Client: The target is a bacterial antitoxin, and the site spans helices, strands and loops. The binder is a nanobody, with numbering sequential along each chain.

Target: MLRREYKLFKSVENRNALTVLYNREDYKIITTFMITEVTDFYLDVREALESVISGSMEEYAFDGNLLGIEIGKEITEVYFQFEEEILGGPCFIPTNELYKLVLEWKEMEDKMHRGEDIFPVILED

Starting nanobody: QVQLVESGGGLVQAGGSLRLSCAASGFTSNDLLMAWFRRAPGKEREFVAYITIRSGSTEYTDSVKGRFTISRDHAKNTVSLQMNSLRPEDTAVYYCAKIFIEYGAILIYWGQGTRVTVSA

This is the structural model for those sequences.
């Protein structure tokens, strides 16, 4: 159902960087979230999601560099903190789905950093 | 390499003016807009102004409308923020930012910031 294509690109500094392409137009902001927020704040994002999934919190809000999320038990809102009418969004994604995608992103990012020659990787449910 | 270099910050008395500049290495069709943000002591970073790369459309946060003007010099690849009628509450570190598309995602580069202090 959800297709995820992980691929490498060369940054302007000629280093490998990771991106993911989803087969859903409304998930473009999720790609931005992975690249911009999860890369820098993986532990904070994971712990925020886990706190709501476990029931320790009813809800939780996390603001990163460009995007924010409002985590509910069933649905998480992912949004640009700034000028949504130009940049797009928000996206409402099942909280458990976002959590699985965040963990998957980290796994793929770790594989890239270890130099594994597996990209592109295409995953489907 | 993409670099954003801010300049023009300093100390100024209330009612005065400053002009901030942000030099970019260049713009491509993937660049969406340039923006200024600011962070006052003890506060969250807030949006100040943007200018779109393709159309030159601008927008400002309410507290600076009529006092600040964002502009772009295509020949020099610079974006400027003219700040007039400055108030003590405009005291902050001002950050230039570039918002662009890369590989299907909207991304942001931040500058290092330039400090503006407005004395009463």
């Amino acid at each position: 159902m959800l297709r995820r294509e992980y691929k490498l690109f060369k940054s302007v500094e000629n280093r490998n960087a990771l991106t993911v392409l989803y087969n859903r137009e409304d998930y473009k902001i999720i790609t931005t979230f992975m690249i911009t927020e999860v890369t820098d704040f993986y532990l904070d994002v994971r712990e925020a999601l886990e706190s709501v999934i476990s029931g320790s919190m009813e809800e939780y809000a996390f603001d990163g560099n460009l995007l924010g999320i409002e985590i509910g038990k069933e649905i998480t809102e992912v949004y640009f903190q700034f000028e949504e009418e130009i940049l797009g969004g928000p996206c409402f994604i099942p909280t458990n789905e976002l959590y699985k995608l965040v963990l998957e992103w980290k796994e793929m990012e770790d594989k890239m950093h270890r130099g594994e020659d597996i990209f592109p990787v295409i995953l489907e449910d | 390499q993409v670099q954003l270099v801010e300049s023009g910050g300093g100390l100024v008395q209330a009612g005065g003016s400053l002009r901030l500049s942000c030099a970019a290495s260049g713009f491509t069709s993937n660049d969406l807009l340039m923006a200024w943000f600011r962070r006052a002591p003890g506060k969250e970073r807030e949006f100040v102004a943007y200018i779109t790369i393709r159309s030159g459309s601008t927008e400002y946060t309410d507290s600076v409308k009529g006092r600040f003007t964002i502009s772009r010099d295509h020949a020099k690849n610079t974006v400027s923020l003219q700040m007039n009628s400055l108030r003590p509450e405009d005291t902050a570190v001002y950050y230039c930012a570039k918002i662009f598309i890369e590989y299907g995602a909207i991304l942001i580069y931040w500058g290092q910031g330039t400090r503006v202090t407005v004395s009463a």

What do the edits I106V and L107Q do?

Consultant: All structures and outcomes here come from computation, not experiment. In the binder's CDR3 loop, I106 rests against target F80 and L87 and hydrogen-bonds through its backbone to target T32, while L107 touches target I35. The step is predicted to be neutral, so the start remains the running best. V106 keeps the bond and the F80 contact, and Q107 shifts to target F9, perhaps offsetting the lost packing.

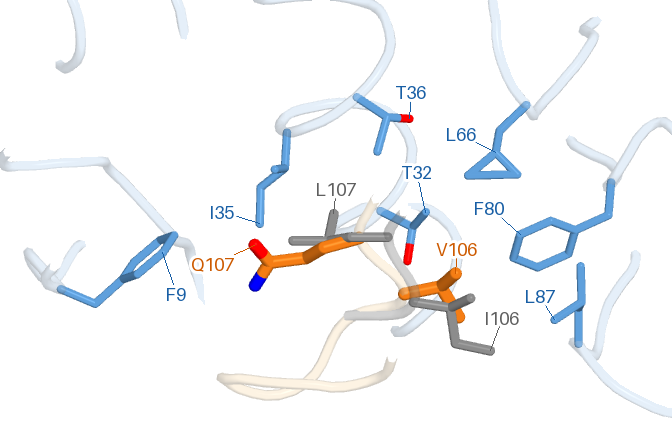
I106V and L107Q near target F9, T32, I35 and F80, with old side chains gray, new ones orange and target residues blue. Here and below, any dashes link polar atoms that lie close in one sampled model; the discussion ignores those that don't recur across predictions.

Client: What about Y103W with G104Q?

Consultant: Y103 lies against target F9 and T19, with a backbone hydrogen bond to T19; G104 grazes target K28. Predicted affinity is lower. W103 keeps only F9, Q104 adds nothing, and binder A105 leaves target T32. Losing the T19 bond may contribute.

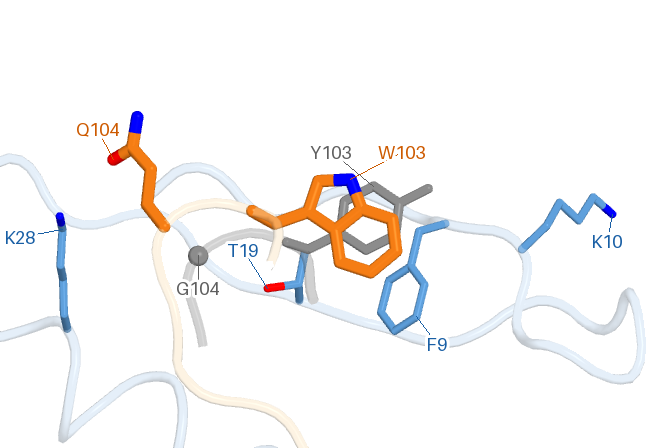
Y103W and G104Q near target F9, T19 and K28.

Client: And Y103W with I108T?

Consultant: Besides Y103's contacts, this involves I108, which touches target L66. The pair underperforms in silico. No reliable binding pose emerges, so contacts cannot explain why.

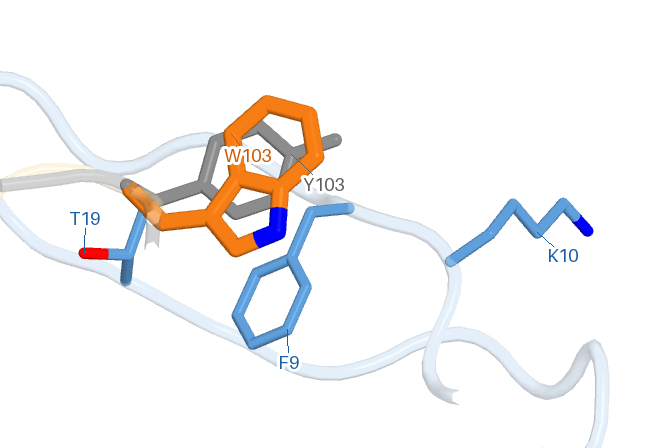
Y103W near target F9, K10 and T19.

Client: And Y103W with L33V?

Consultant: L33, in CDR1, sits against target F82. The predicted effect is negative. The shorter V33 has no stable contact, and W103 meets target F9 and K10 but loses T19. Tryptophan looks unsuitable here, though it is never tried alone.

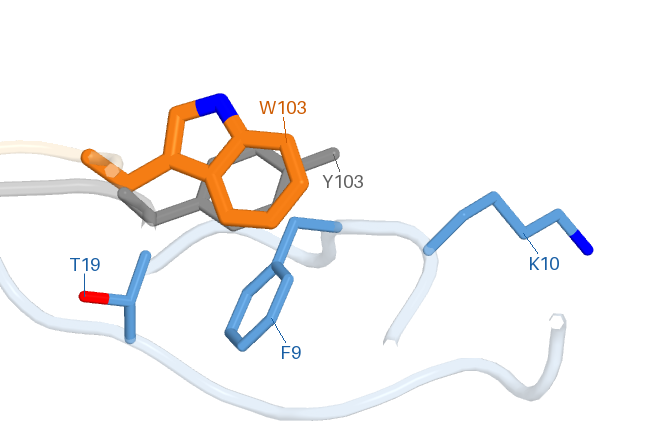
Y103W beside target F9, K10 and T19.

Client: How do Y103S and I106R fare?

Consultant: They replace the ring on target F9 and the isoleucine on target F80 and L87. The design is far less likely to bind, by the model. Its pose is uncertain, but a charge among those nonpolar residues is plausibly costly.

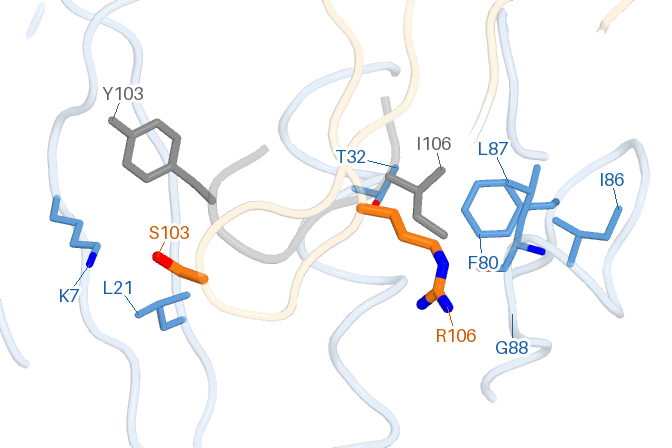
I106R and Y103S near target K7, T32, F80 and L87.

Client: What of E102Y, Y103E and I106V?

Consultant: E102 has no lasting contact, while Y103 and I106 have their starting partners. Predicted affinity is higher, and this becomes the running best. Y102 takes over target F9, E103 forms a salt bridge with target K7, and V106 preserves isoleucine's contacts. Swapping the ring and the acid may give each a suitable partner, though no edit is isolated.

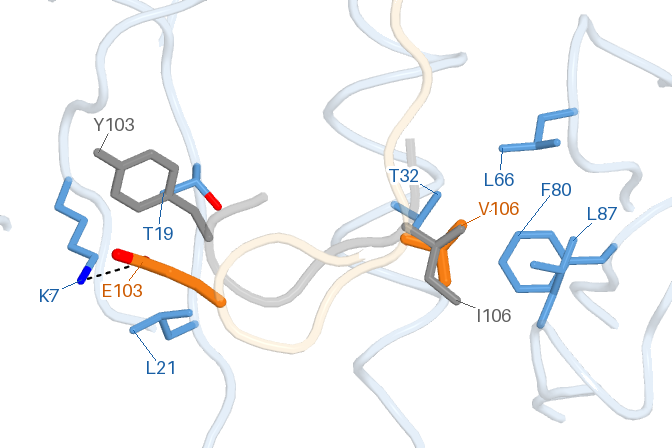
I106V and Y103E near target K7, T32, F80 and L87.

Client: From there, N30G and I99T?

Consultant: N30 has no regular partner; I99 leans on target F82. The step is predicted to be strongly deleterious. Without a dependable pose, a looser CDR1 or lost hydrophobic packing is only a guess.

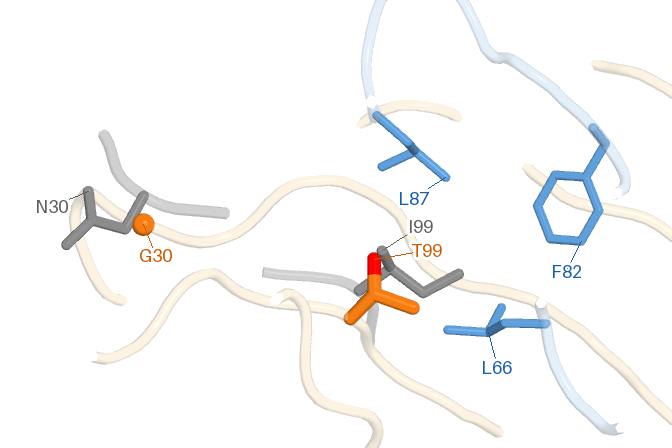
I99T and N30G with target L66, F82 and L87.

Client: What about L32F, Y102Q and A105D?

Consultant: Binder L32 touches target I86 and L87, Y102 covers target F9, and A105 meets target T31. This underperforms the running best in silico. F32 keeps leucine's partners, Q102 hydrogen-bonds to the target K10 backbone, and D105 bonds to target T19 and pairs with target K28. However, the ring on F9, the K7 salt bridge and V106's backbone bond disappear, which may outweigh those polar gains.

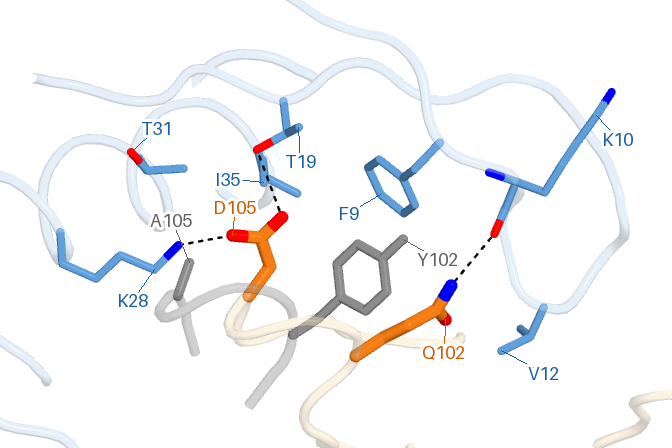
A105D and Y102Q near target F9, K10, T19 and K28.

Client: And T52Y, G104A and L107E?

Consultant: T52, in CDR2, brushes target E83 and I86, G104 grazes target K28, and L107 now lies on target F9 and I35. Predicted affinity is much lower. No trustworthy pose shows why; added bulk or an acid beside nonpolar residues could be responsible.

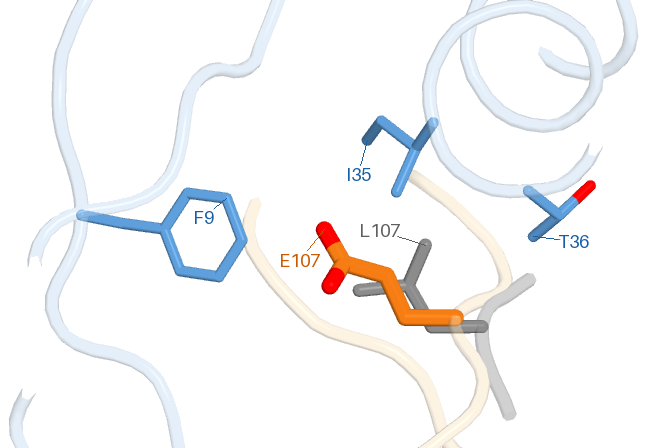
L107E near target F9, I35 and T36.

Client: What do G104D and L107Q do?

Consultant: Again, the glycine only just reaches target K28, and the leucine covers target F9 and I35. The predicted effect is positive, and both edits join the running best. D104 makes a salt bridge with K28, while Q107 hardly engages. Binder Y102 gains target S11 and a hydrogen bond to the target K10 backbone, although the K7 bridge goes. Since L107Q is part of the earlier neutral pair, the new charge pairing is a plausible but unproven cause.

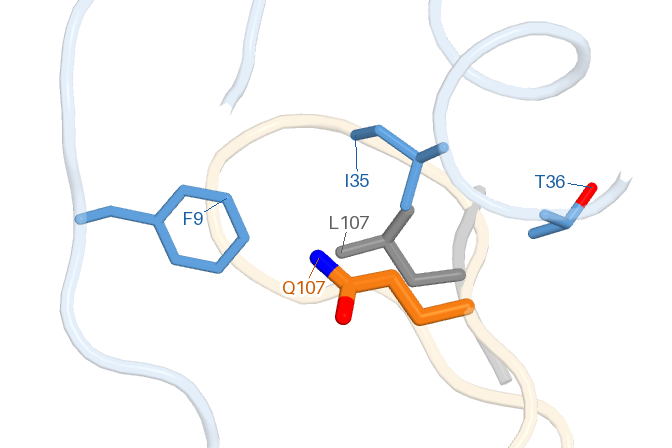
L107Q near target F9, I35 and T36.

Client: How about S29D and I53Y?

Consultant: Neither S29 in CDR1 nor I53 in CDR2 consistently touches the target. The design is more likely to bind, by the model, and becomes the running best. The new residues make no stable contact either. Binder Y109 gains a hydrogen bond to target E13, so the effect may be indirect.

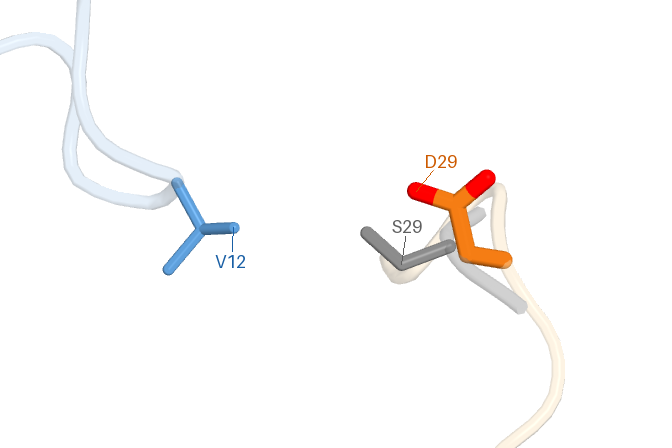
S29D with target V12.

Client: And L32I with S57T?

Consultant: L32 rests on target I86 and L87; S57 has no settled partner. The pair outperforms in silico and is carried forward. I32 keeps only L87, and T57 skims target E83. Elsewhere, binder F47 gains contact with target F82, and V106 with L87, suggesting a better seating of the surrounding hydrophobic residues.

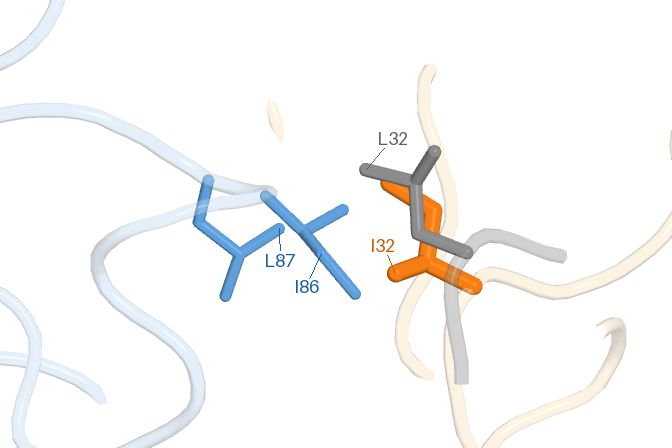
L32I near target I86 and L87.

Client: What happens with I32Y and I108L?

Consultant: I32 touches target L87, and I108 now only brushes target T36 and N65. The predicted effect is strongly negative. Y32 reaches target I86 and L87, L108 meets target L66, and binder L33 and I99 replace F47 on target F82. These contacts do not readily explain the drop, though a ring at binder position 32 also features in an earlier setback.

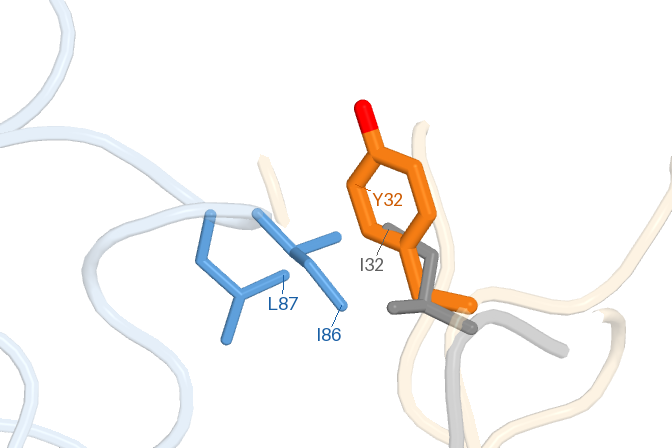
I32Y near target I86 and L87.

Client: And Y102E with V106I?

Consultant: Y102 spreads over target F9, S11 and V12 and bonds to the K10 backbone; V106 holds target T32, F80 and L87. Predicted affinity is far lower. I106 keeps valine's contacts, but E102 retains only F9, so losing the tyrosine is the likelier cause.

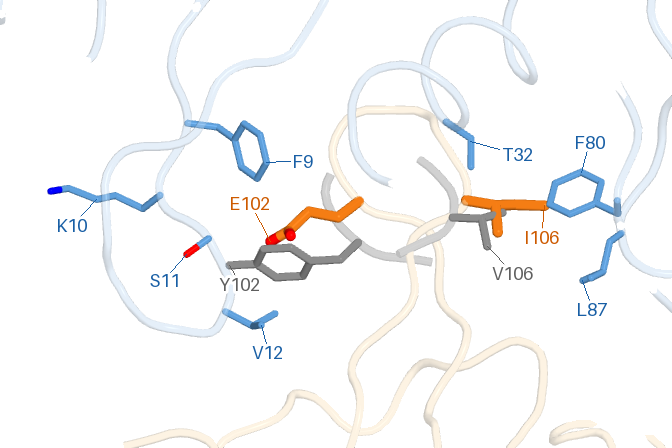
V106I and Y102E near target F9, K10, V12, F80 and L87.

Client: What about I32L, Y102E and Q107Y?

Consultant: I32 sits on target L87, Y102 spans target F9 to V12, and Q107 grazes target F9 and T36. This underperforms heavily in silico. L32 keeps L87, and Y107 settles against target F9 and I35, but E102 again holds only F9, and binder Y109 loses its bond to target E13. A ring at 107 apparently cannot replace the one at 102.

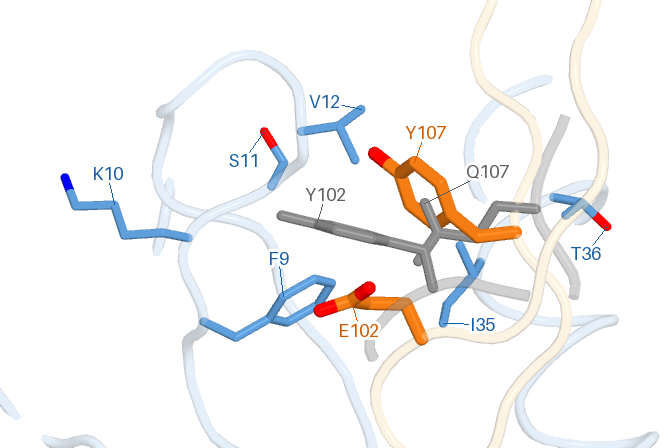
Y102E and Q107Y near target F9, K10, V12 and I35.

Client: Which design is best overall?

Consultant: The one carrying S29D, L32I, I53Y, S57T, E102Y, Y103E, G104D, I106V and L107Q. Its predicted affinity is far higher than the start's, and its interface is modelled with confidence.

Final nanobody: QVQLVESGGGLVQAGGSLRLSCAASGFTDNDILMAWFRRAPGKEREFVAYITYRSGTTEYTDSVKGRFTISRDHAKNTVSLQMNSLRPEDTAVYYCAKIFIYEDAVQIYWGQGTRVTVSA

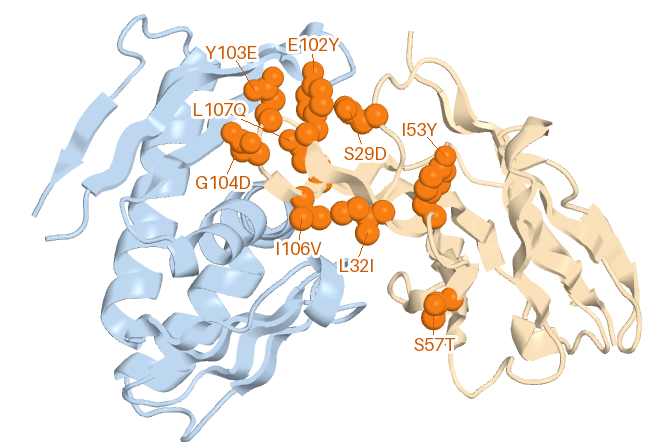
The final complex, with the target pale blue, the binder pale orange and side chains that differ from the start as orange spheres.

Client: So what does this target want from a binder?

Consultant: The predictions favor an interface led by CDR3. Tyrosine at 102 offers a broad ring and a hydrogen bond along target F9 to V12. Valine or isoleucine at 106 suits target F80 and L87, with its backbone bonded to target T32. An aspartate at 104 complements target K28, and Y109 bonds to target E13. Outside that loop, they favor an aliphatic residue at 32 against target L87, and place binder F37, F47 and Y50 around target F82.

Because the edits come in groups, the cautions are inferences: the predictions disfavor removing tyrosine at 102, tryptophan at 103, aromatic rings at 32 and, more tentatively, arginine at 106, glutamate at 107 or threonine at 99.